The target is the SF3 helicase domain of large T antigen from B-lymphotropic polyomavirus. The site is a patch of aromatic and polar side chains on helices and neighbouring loops, faced by two helices of a 63-residue minibinder.

Target sequence: NSWDVFQNILQLITTSQPKKRNVLIKGPINSGKTTLASAFMHFFDGKALNINCPADKLSFELGCAIDQFCVLLDDVKGQITLNKHLQPGQGVNNLDNLRDHLDGTIKVNLEKKHVNKRSQIFPPVIMTMNEYLLPPTIGVRFALHLHLKPKAYLKQSLEKS

Starting binder: MDLTPEEKKYAEDLQKGMKALIKKIMEAKDEEEKQRYIDELMSIFRELEEFIERVKEERRRRQ

In silico complex, binder last:
């Protein structure tokens, strides 16, 4: 049920075991995926990052993860087929540059405006996306893959907060 | 389903407790201490689930 889903995400993120700490939430428009992710960001005081951005701005977005317990990659854009192309630096194309960030065992260099660069393990990630294709090399870095049902069923289970 | 003000307050207090525990988990420097806070967090989450589900069942039976 949806309570078990919420509990599994909460357990996975708080435990934060290497390679077992990232969550992928897929679902159609109005499936409640953004609502679910927002509830977790509220509890974790986490930060939403926008990786649907040009590659030259990606490092500054990633720097917002400094000192965060958990981060959200919200509404990551992808490709429906291999022949469709996102612009460089958009959505799932940026994920190829984040393999080490998503790994959980490798320190990465993060930089924030007006702050010294920092080398650290990237925090656990919750990622939301519509039903787009995800490269297998990225998909294996998410220990939990959730496919949400249409809004009516899931909304009833999650509206308590 | 709409909660009464009293039911809403109870659920909100549990949620506040969960948020406080998440902060302690983030700040913990000892793995044993961290695990104790995680266990407590999961216990409060279960309590919240049981409360909300009980309220939903009671409303369903009376309607």
């Amino acid at each position: 049920n949806s309570w078990d889903v919420f509990q599994n995400i909460l357990q996975l993120i708080t435990t934060s075991q290497p390679k077992k700490r990232n969550v992928l939430i897929k679902g159609p428009i109005n499936s409640g995926k953004t609502t679910l992710a927002s509830a977790f960001m509220h509890f974790f005081d986490g930060k939403a990052l926008n990786i649907n951005c040009p590659a030259d701005k990606l490092s500054f977005e990633l720097g917002c993860a400094i000192d965060q317990f958990c981060v959200l990659l919200d509404d990551v854009k992808g490709q429906i087929t291999l022949n469709k192309h996102l612009q460089p630096g958009q959505g799932v194309n940026n994920l190829d540059n984040l393999r080490d960030h998503l790994d959980g065992t490798i320190k990465v260099n993060l930089e924030k405006k007006h702050v010294n660069k920092r080398s650290q393990i990237f925090p656990p990630v919750i990622m939301t996306m519509n039903e787009y294709l995800l490269p297998p090399t990225i998909g294996v870095r998410f220990a939990l893959h959730l496919h949400l049902k249409p809004k009516a069923y899931l909304k009833q289970s999650l509206e308590k907060s | 389903m709409d909660l009464t003000p009293e039911e809403k307050k109870y659920a909100e207090d549990l949620q506040k407790g969960m948020k406080a525990l998440i902060k302690k988990i983030m700040e913990a420097k000892d793995e044993e201490e961290k695990q104790r806070y995680i266990d407590e967090l999961m216990s409060i989450f279960r309590e919240l689930e049981e409360f909300i589900e009980r309220v939903k069942e009671e409303r369903r039976r009376r309607q």

Every structure and effect on binding here is a computer prediction, not a measurement. Each step makes swaps in the binder and is compared with the parent, the best design so far.

Problem: Binder Lys19, on helix 1, forms a salt bridge with the target's Asp45. What does Lys19Arg do?

Solution: Predicted binding is about the same, so the parent stays. Arginine gives up the bridge but hydrogen-bonds to target His42 and lies against it and Phe43, apparently an even trade.

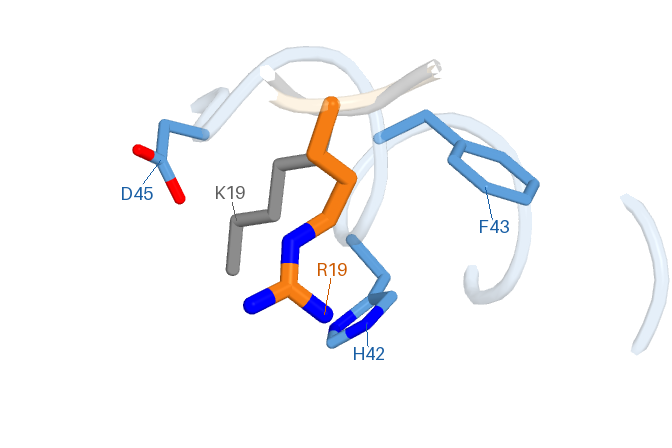
Lys19Arg near His42, Phe43 and Asp45, with the old side chain gray, the new one orange and target residues blue. In every panel, a dashed line is a polar contact in that particular model; only those that persist from model to model count as bonds in the text.

Problem: Met26 on helix 1 touches target Phe69, while Ile38 and Glu49 on helix 2 touch target Thr14 and Trp3. What follows from Met26Arg, Ile38Leu and Glu49Asp?

Solution: Predicted binding is far weaker, and the binder cannot be placed reliably. A charge beside Phe69 may be costly, but any of the swaps could be responsible.

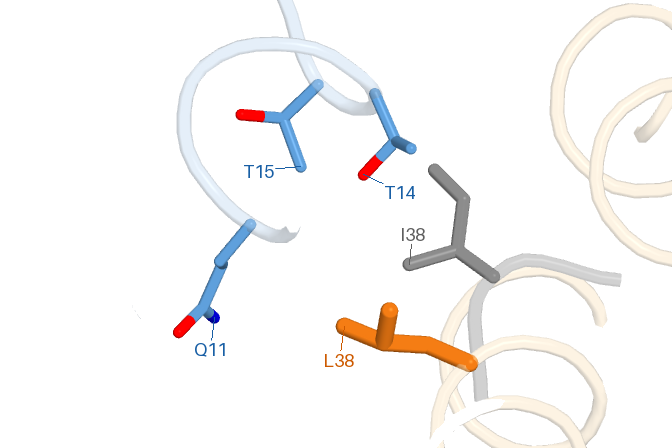
Ile38Leu with target Gln11, Thr14 and Thr15.

Problem: Gln15, on helix 1, rests against target Phe43. How does Gln15Val fare?

Solution: Predicted binding hardly moves, and the swap is dropped. Valine keeps that contact and binder Leu48 meets target Trp3, so glutamine's amide seems dispensable.

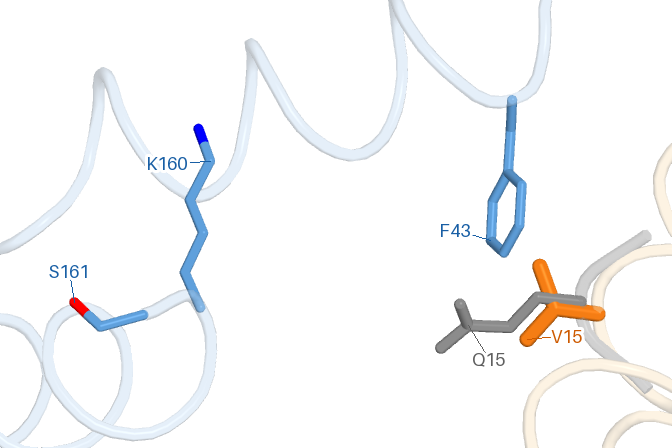
Gln15Val with target Phe43, Lys160 and Ser161.

Problem: On helix 2, Leu41 touches target Leu10 and Glu53 hydrogen-bonds to target Trp3. What about Leu41Met with Glu53Arg?

Solution: The pair leaves predicted binding essentially unchanged and is not kept. Methionine shifts to target Thr14 and Phe43, arginine finds no lasting partner, and binder Met42 loses target Gln11. Gains and losses may cancel.

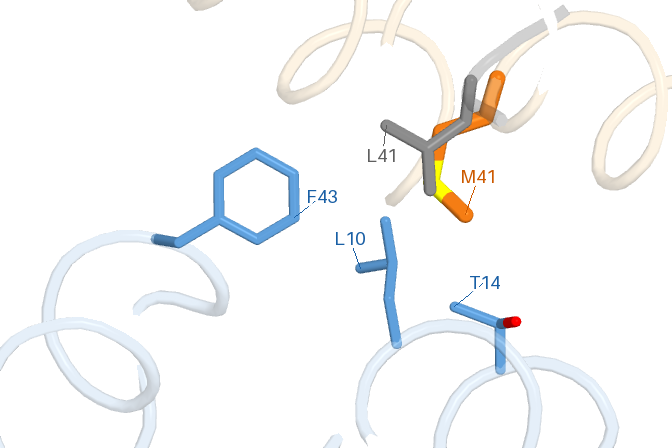
Leu41Met with target Leu10, Thr14 and Phe43.

Problem: Ile22 on helix 1 nestles among target Phe43, Phe44 and Phe69, and Phe45 on helix 2 covers target Trp3, Phe6, Gln7 and Leu10. What do Ile22Trp and Phe45Tyr do?

Solution: They are predicted to diminish binding sharply, leaving no dependable arrangement. Tryptophan may be too bulky among those rings, though it is not tested alone.

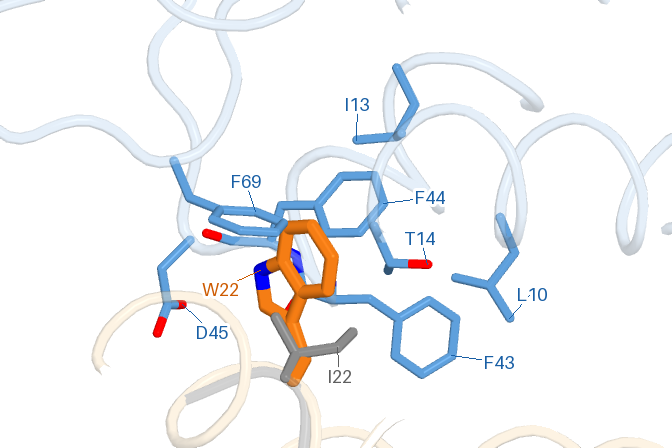
Ile22Trp overlaid on the parent's pose, near target Phe43, Phe44 and Phe69.

Problem: Lys19 pairs with target Asp45, and Leu48 on helix 2 grazes target Trp3. What happens when Lys19Arg comes with Leu48Asp?

Solution: Predicted binding becomes much weaker, and the complex is uncertain. Lys19Arg alone was neutral, which points to Leu48Asp. A carboxylate probably suits this greasy position poorly.

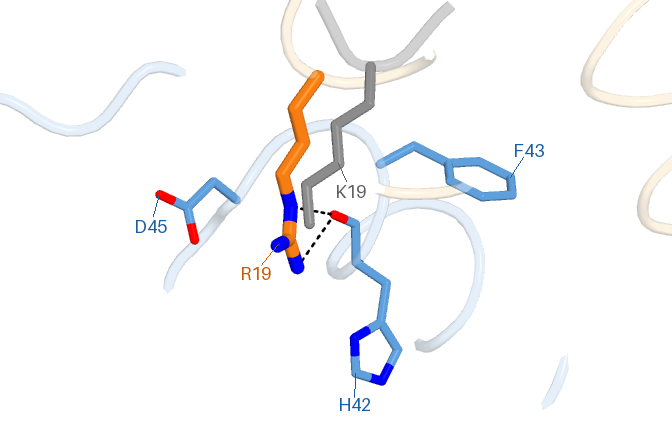
Lys19Arg with target His42, Phe43 and Asp45.

Problem: Glu53 accepts a hydrogen bond from target Trp3. What is the effect of Glu53Tyr alone?

Solution: Predicted binding is weaker, with no trustworthy placement. Losing the hydrogen bond is an incomplete explanation, since the Glu53Arg variant also lost it. The rigid ring may fit badly.

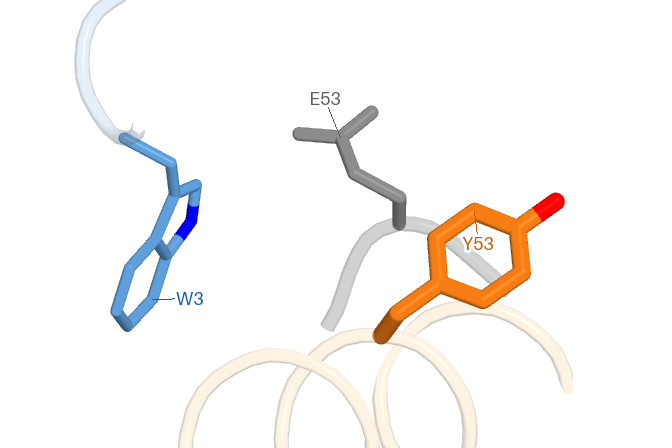
Glu53Tyr with target Trp3.

Problem: Lys34, on helix 2, only brushes target Thr14 and Thr15. What does Lys34Arg change?

Solution: This swap is predicted to diminish binding greatly, and the binder's position is unresolved. The charge is conserved, and such light contacts do not explain the loss.

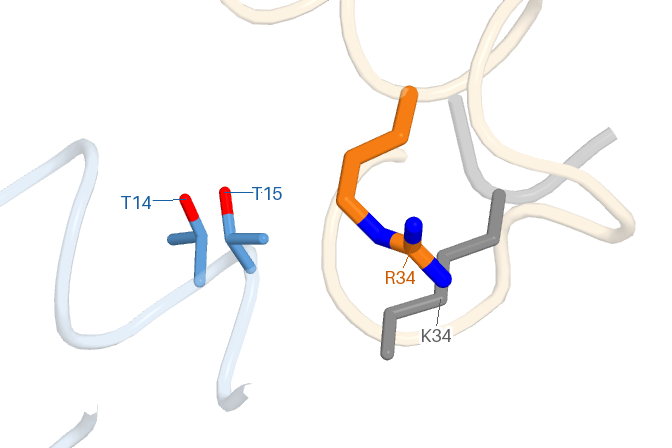
Lys34Arg with target Thr14 and Thr15.

Problem: Ile22 meets the target's phenylalanine cluster, Phe45 spans target Trp3 to Leu10, and Glu53 bonds to that tryptophan. How do Ile22Val, Phe45Leu and Glu53Trp fare?

Solution: Predicted binding is far weaker, without a credible docking. Leucine may cover too little surface, and tryptophan may repeat tyrosine's trouble at position 53, but the effects cannot be separated.

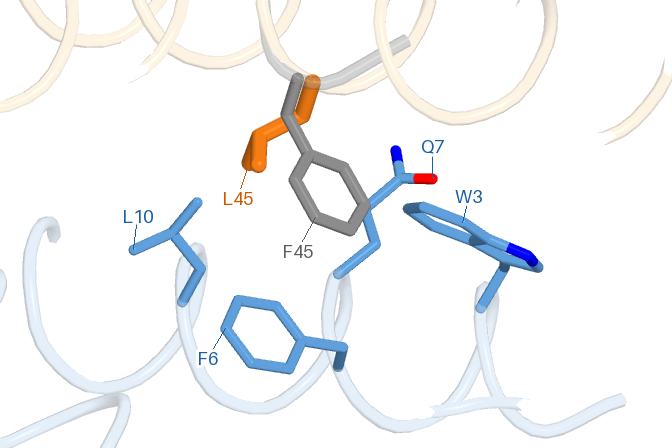
Phe45Leu overlaid on the parent's pose, with target Trp3, Phe6, Gln7 and Leu10.

Problem: Glu49 and Glu53 both contact target Trp3. What comes of Glu49Gln with Glu53Arg?

Solution: Much weaker binding is predicted, and no clear complex emerges. Glu53Arg was tolerated beside Leu41Met, so suspicion falls on Glu49Gln or the combination, for reasons the contacts leave open.

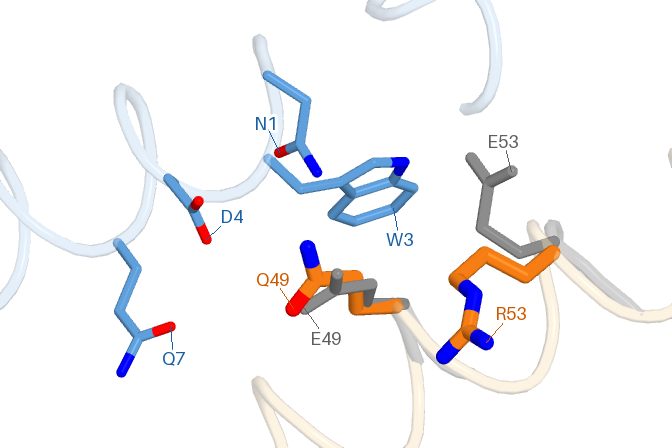
Glu49Gln and Glu53Arg overlaid on the parent's pose, near target Trp3, Asp4 and Gln7.

Problem: Ile25 on helix 1 touches target Thr14 and Phe69, Met42 on helix 2 touches target Leu10 and Gln11, and Glu53 bonds to target Trp3. What do Ile25Tyr, Met42Tyr and Glu53Leu do?

Solution: Together they are predicted to diminish binding severely, and the fit is undetermined. The new rings could crowd the interface, although no swap is isolated.

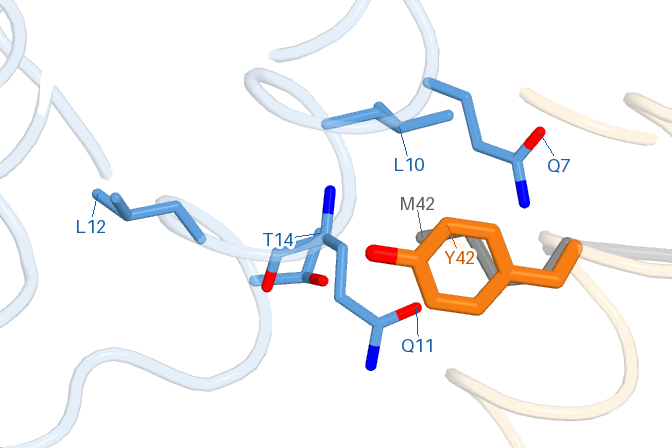
Met42Tyr overlaid on the parent's pose, near target Leu10, Gln11 and Thr14.

Problem: Phe45 lies along target Trp3, Phe6, Gln7 and Leu10, with Glu49 also against Trp3. What about Phe45Tyr with Glu49Arg?

Solution: Predicted binding is stronger, and this becomes the parent. Tyrosine keeps the ring's contacts and hydrogen-bonds to the backbone of target Trp3. Arginine still touches Trp3 and forms a salt bridge with target Asp4, replacing a like charge with an opposite one. Either or both may help, and tyrosine's acceptance here casts further suspicion on the earlier Ile22Trp.

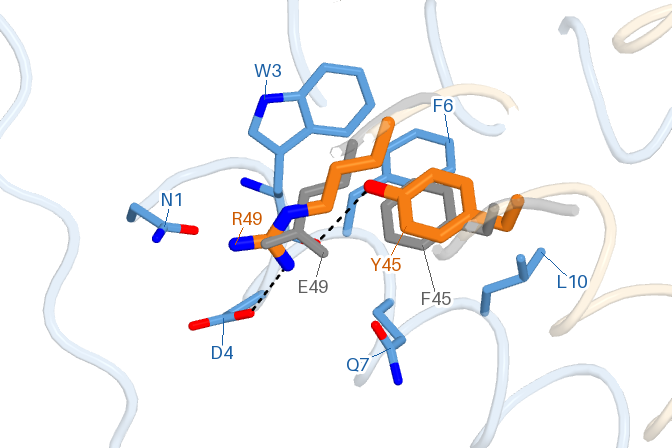
Phe45Tyr and Glu49Arg with target Trp3, Asp4, Phe6, Gln7 and Leu10.

Problem: Lys19 now touches target Phe43 as well as Asp45, and Ile52 on helix 2 leans on target Trp3. What follows from Lys19Trp and Ile52Arg?

Solution: The pair gives far weaker predicted binding and no reliable structure for the complex. Tryptophan cannot make the salt bridge, and arginine puts charge at a hydrophobic contact, so either could be at fault.

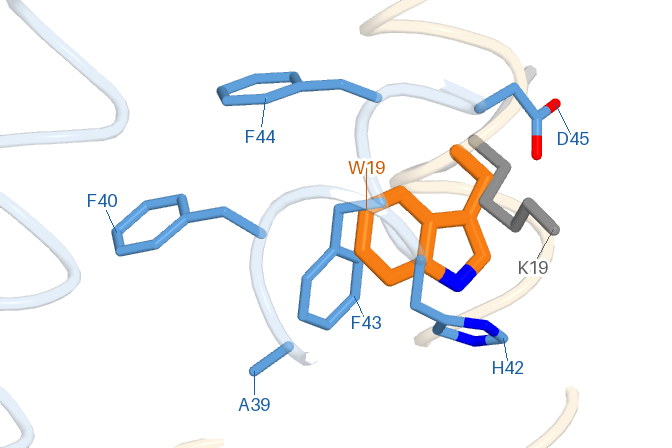
Lys19Trp overlaid on the parent's pose, near target His42, Phe43 and Asp45.

Problem: Gln15 still rests against target Phe43. How does Gln15Lys compare?

Solution: It is predicted to boost binding and is carried forward. Lysine keeps the contact with Phe43, which gains binder Leu48 and loses binder Ile22. Since valine was neutral, lysine's reach or positive charge may suit the ring, though no new polar bond appears.

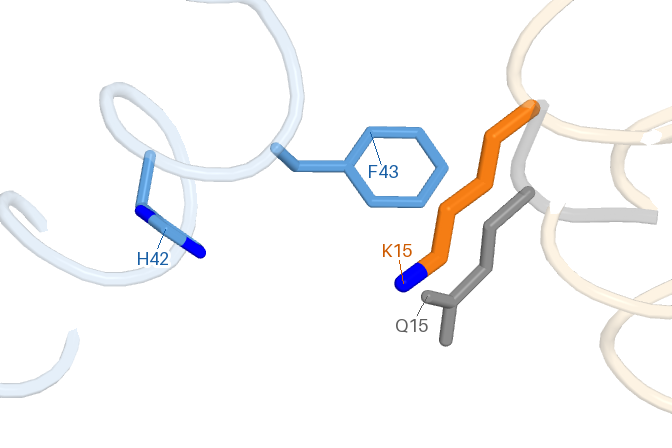
Gln15Lys with target His42 and Phe43.

Problem: Ile22 touches target Phe44 and Phe69, Ile38 target Thr14, and Leu41 target Leu10. What do Ile22Ala, Ile38Val and Leu41Ile do?

Solution: Predicted binding is stronger, and all three enter the parent. Alanine and valine keep their partners, while isoleucine moves to target Thr14 and Phe44. Binder Met26 gains target Asp67 and Gln68, and binder Met42 gains target Gln7. Smaller side chains may let the helices settle closer, but the credit belongs to the set.

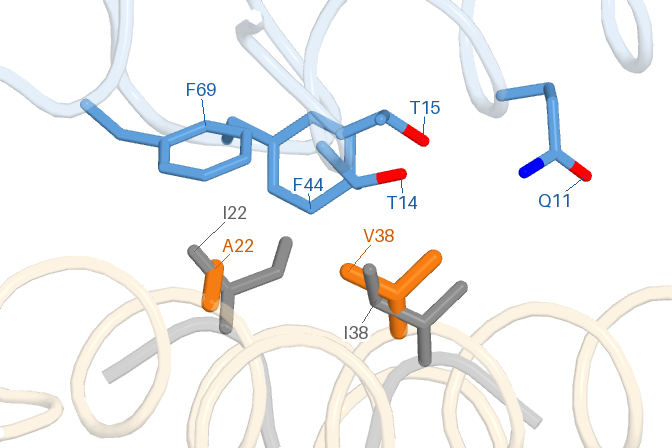
Ile22Ala and Ile38Val near target Thr14, Phe44 and Phe69.

Problem: Ile25 contacts target Thr14, Ile41 target Thr14 and Phe44, and Leu48 target Phe43. What comes of Ile25Tyr, Ile41Leu and Leu48Met?

Solution: Binding is predicted to be much weaker, with the binder's placement in doubt. Leucine served at position 41 before, and Ile25Tyr has now featured in two large losses, so its bulk is a plausible but unproven cause.

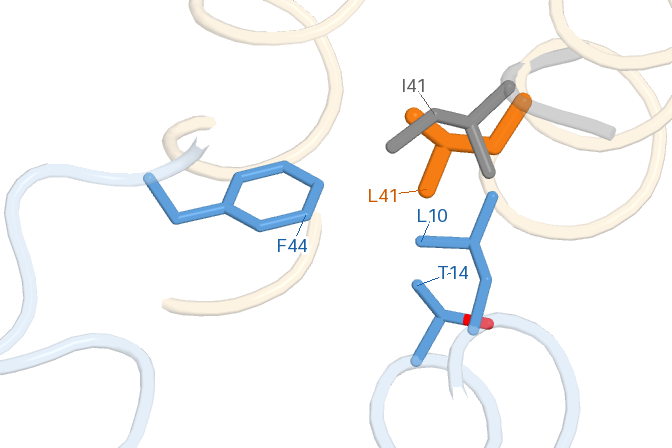
Ile41Leu overlaid on the parent's pose, with target Leu10, Thr14 and Phe44.

Problem: Lys34 now hydrogen-bonds to the backbone of target Thr15, while Ile52 and Glu53 contact target Trp3. How do Lys34Val, Ile52Leu and Glu53Val fare?

Solution: They are predicted to diminish binding steeply, and no convincing complex forms. Neither valine side chain can make the hydrogen bond it replaces, which may contribute. The parent stays.

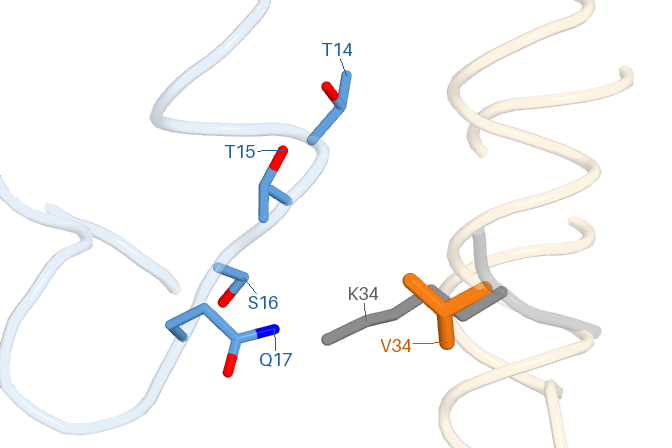
Lys34Val overlaid on the parent's pose, with target Thr14, Thr15, Ser16 and Gln17.

The best design overall carries Gln15Lys, Ile22Ala, Ile38Val, Leu41Ile, Phe45Tyr and Glu49Arg. Its modelled interface is confident, and its predicted binding is far stronger than at the start.

Final binder: MDLTPEEKKYAEDLKKGMKALAKKIMEAKDEEEKQRYVDEIMSIYRELREFIERVKEERRRRQ

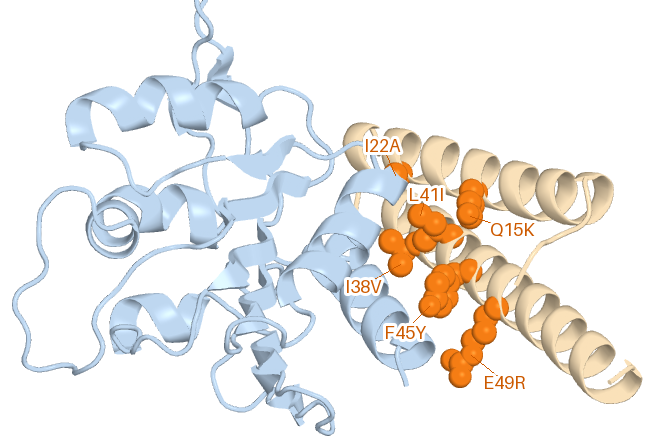
The final complex, with the target pale blue, the binder pale orange and changed side chains as orange spheres.

Around the target's Trp3, the predictions favor a binder with tyrosine at 45 to cover the helix and bond to its backbone, arginine at 49 to meet target Asp4, and Ile52 and Glu53 retained. Around the target's Phe43, they favor lysines at binder positions 15 and 19, the latter reaching target Asp45, supported by hydrophobic Met18 and Leu48.

Against the target's Thr14, Phe44 and Phe69, they favor compact aliphatic side chains: binder Ala22, Ile25, Val38 and Ile41. Flexible Met26 and Met42 extend that contact, and Lys34 bonds to the backbone of target Thr15.

The clearest things to avoid are arginine at binder position 34 and tyrosine at 53, each predicted to diminish binding on its own. Large rings at 22, 25 or 42 and charges at 26, 48 or 52 also look unfavorable, though that evidence comes only from combined swaps.